# Reading an antibody interface on a bacterial esterase

The starting design is an antibody Fv that sits against a bacterial esterase, with its CDR-H3 laid along a target loop and the neighbouring strands.

Target sequence: MGKLAVADVDAVLFQTTLRVQVGDVNYGGHLANDAVLRLCHEVRMRWLAGLGWSETDAGGAGLIMADAAVQYLAQGFYGDELSAEMGVEDIGKGGFALLFRLTRITDGKVLARARTGMVCFDYARQKVCRLPEALKTVLEVV

Starting Fv: VH: QVQLVQSGAEVKKPGASVKVSCKASGYTLGFYLINWVRQAPGQGLEWMGEIDQFFGDTYYDEKFQGRVTMTRDTSISTAYMELSRLRSDDTAVYYCARSSLLWPFAIDYWGQGTTVTVSS VL: DIQMTQSPSFLSASVGDRVTITCRASQSVYYYLAWYQQKPEKAPKRLIYKAKKLESGVPSRFSGSGSGTEFTLTISSLQPEDFATYYCQQSYSTHETFGQGTKLEIK

The two are predicted to dock like this:
Amino acid sequence: MGKLAVADVDAVLFQTTLRVQVGDVNYGGHLANDAVLRLCHEVRMRWLAGLGWSETDAGGAGLIMADAAVQYLAQGFYGDELSAEMGVEDIGKGGFALLFRLTRITDGKVLARARTGMVCFDYARQKVCRLPEALKTVLEVV
Amino acid sequence: QVQLVQSGAEVKKPGASVKVSCKASGYTLGFYLINWVRQAPGQGLEWMGEIDQFFGDTYYDEKFQGRVTMTRDTSISTAYMELSRLRSDDTAVYYCARSSLLWPFAIDYWGQGTTVTVSS
Amino acid sequence: DIQMTQSPSFLSASVGDRVTITCRASQSVYYYLAWYQQKPEKAPKRLIYKAKKLESGVPSRFSGSGSGTEFTLTISSLQPEDFATYYCQQSYSTHETFGQGTKLEIK
């Protein structure tokens, strides 16, 4: 059996701060497992927006998520302030993986790591496509 | 199961052209590239170029630019490599080989090879 | 173009030996490197990808290491069926070049 492994963020492509909100917690007040991917999605959207892009037009192509993996390392709680760091790995011709590390600011404890496999998508043709040069340049600066 | 089945051996005279076919099966074509790689007798592997099976975009090694043409017919899941103005040093086994469009993991499956012999 | 240089070009070893083959890139290819085994009159077969990841069905005596410009394929205990030529390939650039090959003969 292959073990699911989530690489740690090494070179940081993008960083932002998140707050765990009431919609992110389960009945017991702990950060819900599925909320981690929603938080990572928010980080990705902020990264793209800072470049003047969106998930439907990231330098000339759309982005879709092909797969995801999450490691849960510590409990998160309502109101926690998180430093969210994003890196990149496995840059292919039409895909790349984003790596995430969510760290509680108050105690430095890493709550989660995640990996999302991203695929460039041509919405007009409804097909997977190659990375636009502008996107490739941004990813390879790291 | 992934299969790449190539056309049969060819014997050509110098100055002629050869067109080798590669029929793909067992996978979704839009996620993959077909590479063409040749191997002269007793020699190593030489990358010639690649073609995107769905969009048809091509990238050729500079050495073959102007002599090689890679095409595909998506209706029959077949890629083609044509090499023109053949010389005796083009004698080789020609392979088609699949790689991912998405991930940088290199070639994962190879065709059986097509022997092309160029002699007068 | 990124040049890939293998050493040695030729290697003779005995069953049970530890064998090491090196591949050097003319510029960094990070970890985007694969290793192939080719037996006479057969197509190459991938052994390793991402420098270190063992392909399914490949014996654990094969391992890969390295990153950047220098990579190593190791066979920890050579078997008779390991007689073959071995190639590295970088997959960092569009022009995915191969090393010139290492022919391994078993005594």

Numbering is sequential along each chain, not by an antibody scheme. The structures are computed rather than measured, so read every binding effect as a prediction too.

Heavy-chain residues 101 to 105 follow the target from Asp90 to Phe96, using backbone hydrogen bonds and side-chain packing. Salt bridges flank them: heavy-chain Glu50 pairs with target Lys93 and Arg130, light-chain Glu96 with target Lys93, and light-chain Lys50 with target Asp90. Each variant is compared with the parent sequence, meaning the best design so far.

## The CDR-H1 edge and the CDR-H3 tip

Under heavy-chain Gly30→Leu, predicted affinity for the target goes up. The glycine only grazes target Val128, and the leucine has no consistent partner, so direct contacts don't explain the gain. The effect may be indirect: heavy-chain Asp57 gains a salt bridge to target Lys127, and heavy-chain Leu101 settles against target Lys93 and Gly94, while heavy-chain Phe54 and Phe55 lose some packing. The mutation is carried forward.

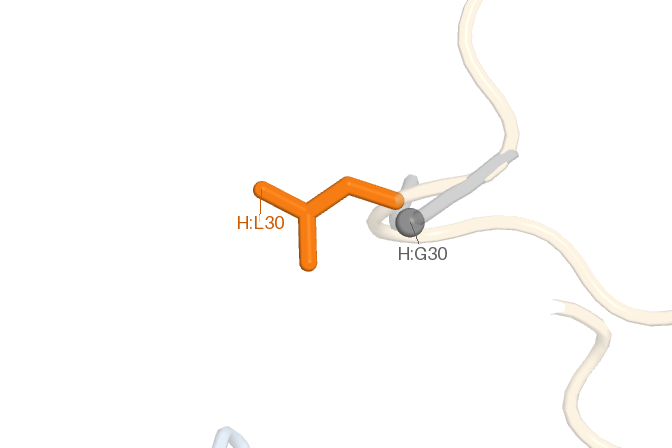
Heavy-chain Gly30→Leu, with the old binder overlaid on the new pose, the old residue gray and the new orange; target residues, blue in close-ups, are too distant to appear. In every panel, a dashed line is a polar contact in that particular model; the discussion ignores those that don't recur across predictions.

For heavy-chain Leu102→Pro, the predicted direction of binding is sharply downward. The leucine rests against target Gly95 and Val119, whereas the proline variant cannot be placed reliably on the target. Proline's ring may restrict the backbone in a way that doesn't suit this loop. The parent sequence stays.

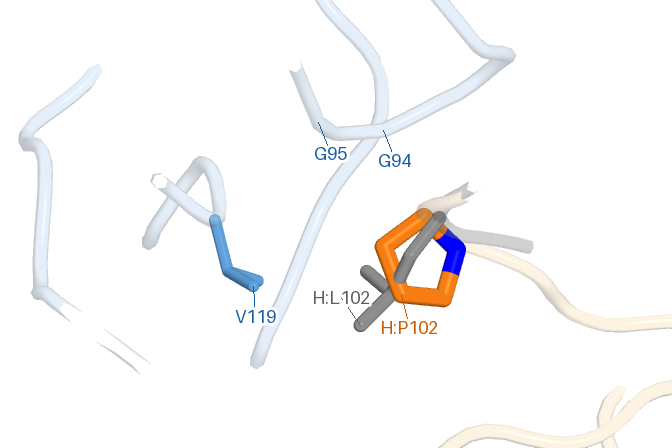
Heavy-chain Leu102→Pro with target Gly94, Gly95 and Val119.

## The rim near target Lys93 and Arg130

Light-chain Ser93→Asn renders the Fv neither more nor less potent in predicted binding. Both small polar side chains just brush target Lys93. Packing between light-chain Tyr92 and target Lys136 drops out, as does that between light-chain Glu96 and target Lys93, apparently at little cost. This variant is not adopted.

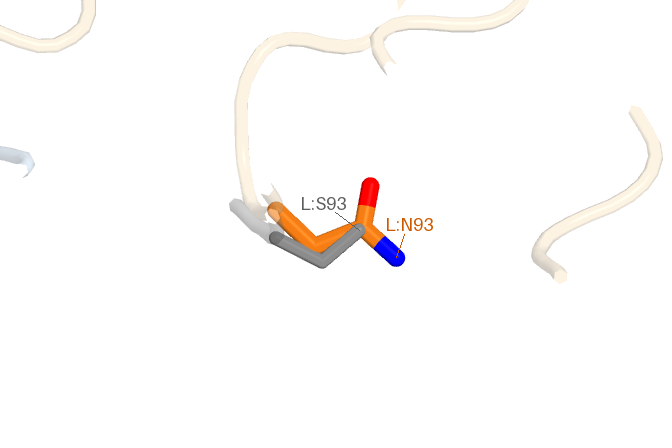
Light-chain Ser93→Asn, with no target residue near enough to draw.

With heavy-chain Tyr59→Glu, modelled affinity goes down. In the current parent sequence the tyrosine has no stable target contact. The glutamate only skims target Arg130, so the opposite charges yield no salt bridge. Heavy-chain Trp103 gains packing on target Gly95, and the light-chain losses match those of the previous, neutral variant, leaving the decline unexplained. Tyrosine stays.

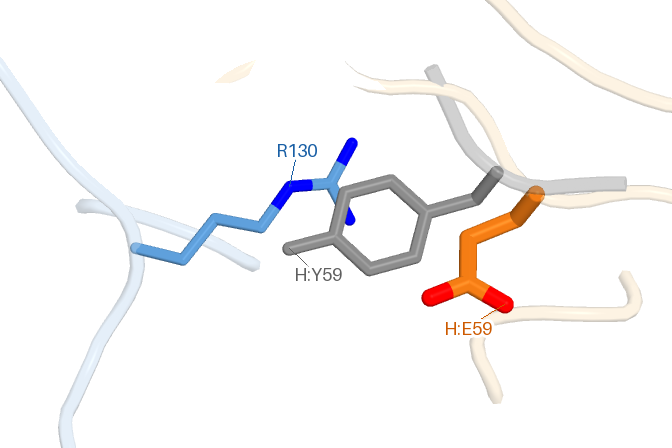
Heavy-chain Tyr59→Glu beside target Arg130.

## CDR-H3 along the target loop

Take heavy-chain Leu102→Pro together with heavy-chain Phe105→Tyr, and computed binding heads steeply downward. The proline keeps contact with target Val119 and trades packing on target Gly95 for a backbone hydrogen bond. The tyrosine hydrogen-bonds to target Asp90, where phenylalanine packs. Meanwhile, light-chain Tyr31 loses its bond to that aspartate's side chain, and heavy-chain Leu101 stops packing on target Gly94. Proline is the likelier cause, given its effect alone. Neither mutation is kept.

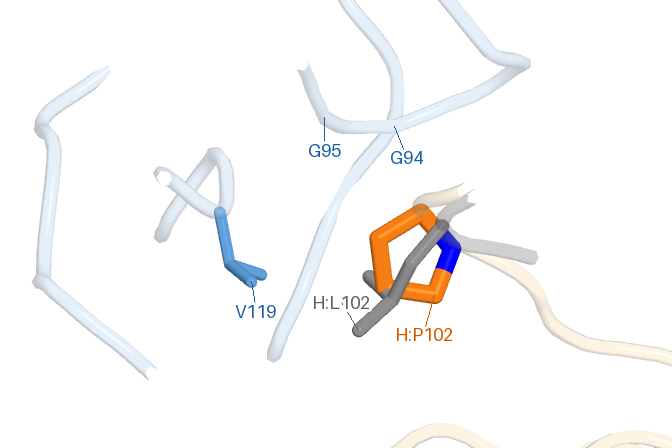
Heavy-chain Leu102→Pro from the paired variant, with target Gly94, Gly95 and Val119.

Heavy-chain Leu101→Phe makes the Fv a more potent binder in the prediction. Phenylalanine preserves the backbone hydrogen bonds to target Lys93 and Gly94, still packs against both and against target Val128 and Arg130, and also reaches target Cys129. A broad, flat ring probably covers this patch more fully, and the long nonpolar stems of lysine and arginine make reasonable surfaces for it. The mutation joins the parent sequence.

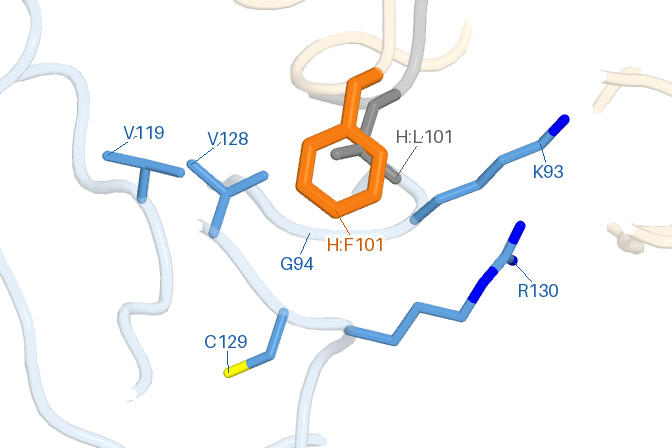
Heavy-chain Leu101→Phe among target Lys93, Gly94, Val119, Val128, Cys129 and Arg130.

Under heavy-chain Phe101→Tyr, expected affinity goes down sharply. Phenylalanine lies between target Lys93–Gly94 and Val128–Arg130, but the tyrosine variant gives no trustworthy bound arrangement to compare. The only chemical difference is a hydroxyl, which may lack room or a hydrogen-bonding partner here. Phenylalanine is retained.

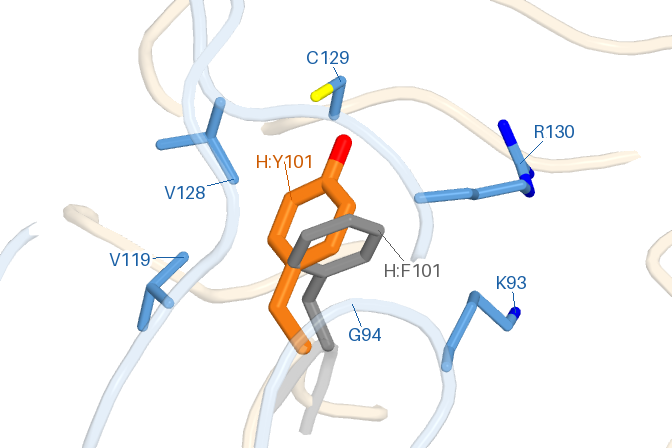
Heavy-chain Phe101→Tyr with target Lys93, Gly94, Val119 and Val128 to Arg130.

For heavy-chain Leu102→Ile, predicted binding moves in neither direction. Isoleucine covers target Gly95 and Val119 as leucine does. A backbone hydrogen bond to target Gly92 disappears, while heavy-chain Trp103 picks up contact with target Asp90. Either branching pattern seems acceptable for an aliphatic side chain of this size, and the parent sequence keeps leucine.

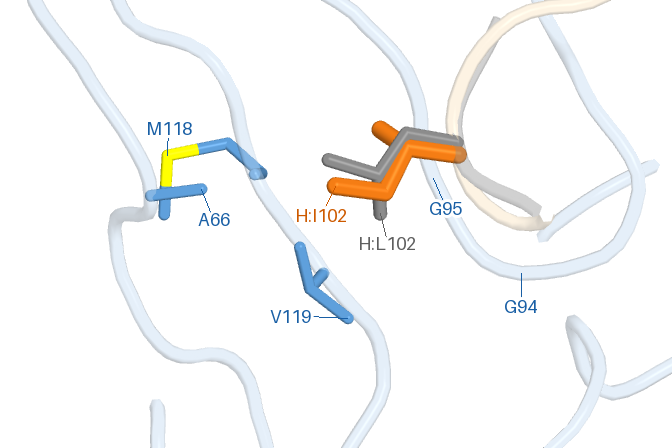
Heavy-chain Leu102→Ile with target Ala66, Gly94, Gly95, Met118 and Val119.

Heavy-chain Pro104→Asn leaves the Fv far less potent in modelled binding. Proline fits against target Asp90, Ile91 and Gly92, all of which asparagine hardly reaches. Heavy-chain Leu102 also loses packing on target Gly95, and light-chain Tyr31 its bond to the target Asp90 side chain, although light-chain Tyr92 gains contact with target Glu140. Here proline plausibly supplies both a compact packing surface and the loop's shape. It stays.

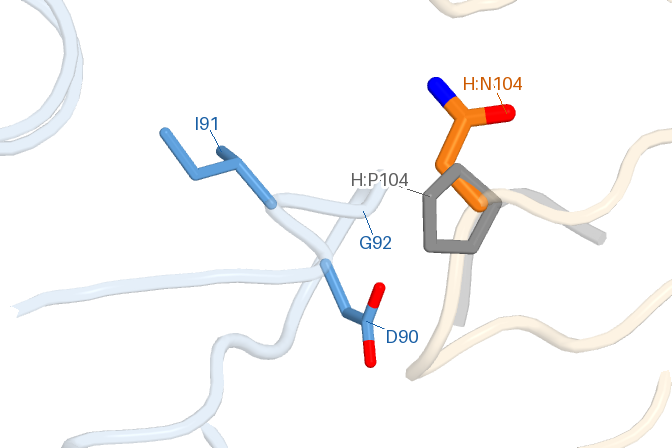
Heavy-chain Pro104→Asn facing target Asp90, Ile91 and Gly92.

## The light-chain edge near target Glu140

Under light-chain Tyr30→Arg plus light-chain Ser93→Asn, predicted affinity goes up. Neither original residue holds a steady contact in this parent sequence. The arginine lightly touches target Ile91 and Glu140, and the asparagine target Lys93. New packing appears between light-chain Tyr92 and target Glu140, and between light-chain Glu96 and target Lys93.

A positive charge near the target glutamate could help, although no salt bridge forms. The asparagine alone is neutral on an earlier parent sequence, but the arginine is not tested separately, so the gain belongs to the pair. Both are carried forward.

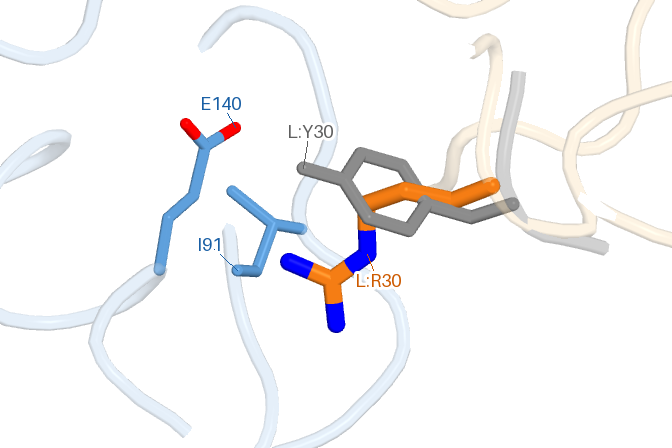
Light-chain Tyr30→Arg with target Ile91 and Glu140.

## CDR-H3 beside target Gly94

With heavy-chain Leu102→Pro on this updated parent sequence, the computed direction of binding is downward. Proline retains target Val119 and bonds to the backbone of target Gly95, but gives up leucine's packing there and its backbone bond to target Gly92. Next door, heavy-chain Phe101 loses its backbone bonds to target Lys93 and Gly94, suggesting that the loop is pulled out of alignment. New packing by heavy-chain Trp103 and light-chain Thr94 doesn't compensate, and leucine remains.

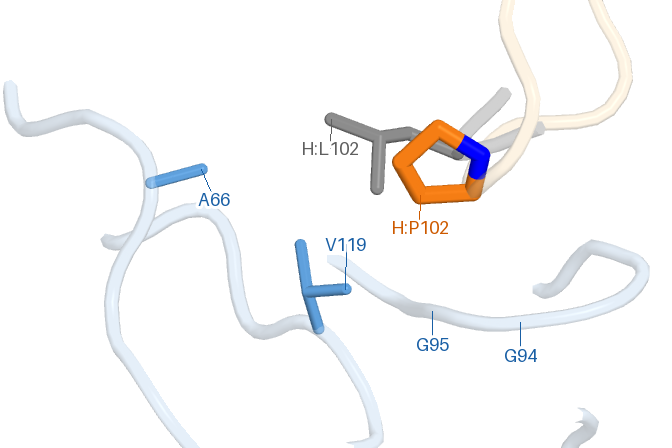
Heavy-chain Leu102→Pro with target Ala66, Gly94, Gly95 and Val119.

Heavy-chain Phe101→Arg is predicted to render the Fv a much less potent binder. The phenyl ring by now also contacts target Val119, while the arginine variant has no dependable placement. A positive charge between target Lys93 and Arg130 probably brings repulsion and spoils the nonpolar packing. The variant is dropped.

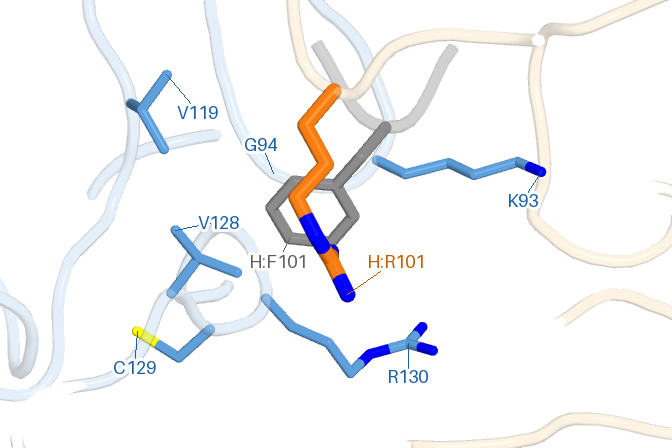
Heavy-chain Phe101→Arg among target Lys93, Gly94, Val119 and Val128 to Arg130.

## Around target Asp90

Under heavy-chain Phe105→Tyr with light-chain Tyr32→Asn, modelled affinity holds steady. The new tyrosine keeps the packing on target Asp90 and adds a hydrogen bond to it, and heavy-chain Asp57 gains a salt bridge to target Arg125. However, the asparagine loses the old tyrosine's bond to the target Ile91 backbone, and light-chain Tyr31 releases the target Asp90 side chain. Gains and losses may cancel. Neither mutation is adopted.

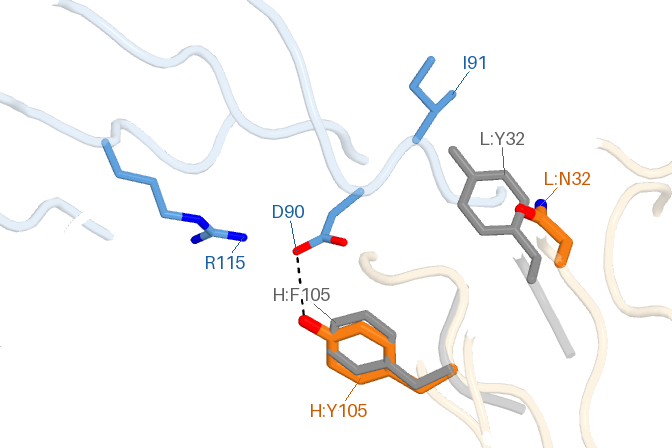
Heavy-chain Phe105→Tyr and light-chain Tyr32→Asn with target Asp90, Ile91 and Arg115.

For light-chain Lys50→Asn, expected binding points downward. Lysine forms a salt bridge with target Asp90, which the shorter, neutral asparagine scarcely contacts. Losing the charge pair is the simplest explanation, though light-chain Tyr31 also loses its bond to that side chain, and light-chain Tyr92 and Glu96 lose packing. Lysine stays.

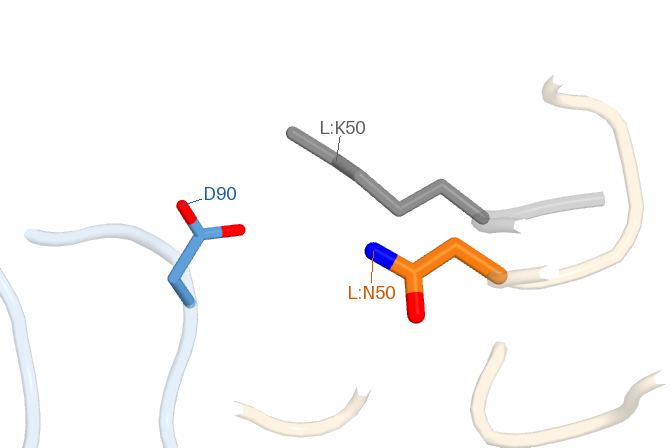
Light-chain Lys50→Asn beside target Asp90.

## The CDR-H2 and CDR-L3 flanks

Heavy-chain Phe54→Asp with light-chain Tyr92→Phe makes the Fv less potent in predicted binding. Heavy-chain position 54 has no lasting target contact before or after. Light-chain Tyr92 both hydrogen-bonds to and leans on target Glu140, and phenylalanine does neither. The missing hydroxyl may matter, but its effect can't be separated from that of the added aspartate. The parent sequence is unchanged.

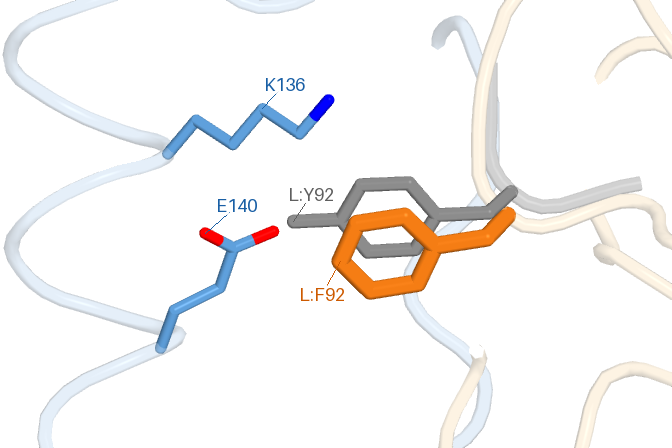
Light-chain Tyr92→Phe with target Lys136 and Glu140.

## The whole interface

The best design carries heavy-chain Gly30→Leu and Leu101→Phe with light-chain Tyr30→Arg and Ser93→Asn. Its predicted binding is far better than that of the starting design, and its interface is confidently modelled.

Final Fv: VH: QVQLVQSGAEVKKPGASVKVSCKASGYTLLFYLINWVRQAPGQGLEWMGEIDQFFGDTYYDEKFQGRVTMTRDTSISTAYMELSRLRSDDTAVYYCARSSFLWPFAIDYWGQGTTVTVSS VL: DIQMTQSPSFLSASVGDRVTITCRASQSVRYYLAWYQQKPEKAPKRLIYKAKKLESGVPSRFSGSGSGTEFTLTISSLQPEDFATYYCQQSYNTHETFGQGTKLEIK

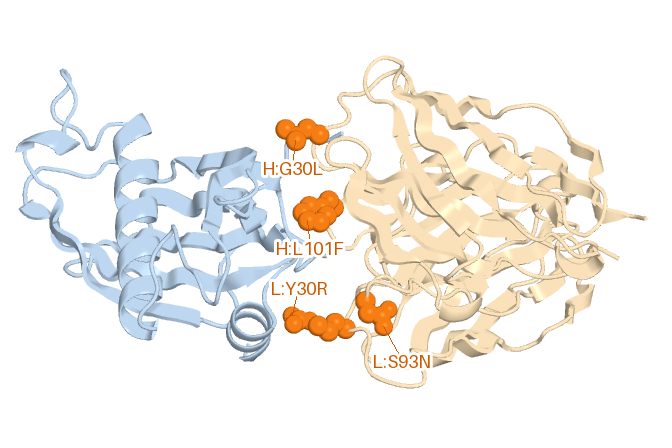
The final complex, with the target pale blue, the Fv pale orange and side chains that differ from the start as orange spheres.

The predictions favor a CDR-H3 that pairs its backbone with target Gly92 to Gly94 and packs nonpolar side chains around that loop. On the heavy chain, that means phenylalanine at 101, leucine or isoleucine at 102, and proline at 104. Heavy-chain Trp103 and Phe105 add aromatic packing, though neither is tested alone.

Around this core, they favor complementary polar groups: light-chain Lys50 against target Asp90, and probably light-chain Tyr92 against target Glu140. Heavy-chain Glu50 and Asp57 and light-chain Glu96, all unmutated, meet the target's basic residues. At the edges, heavy-chain Leu30 and the light-chain Arg30 and Asn93 pair are favored despite little direct contact.

The predictions argue against tyrosine or arginine at heavy-chain 101, proline at heavy-chain 102, asparagine at heavy-chain 104 or light-chain 50, glutamate at heavy-chain 59, and heavy-chain Asp54 combined with light-chain Phe92.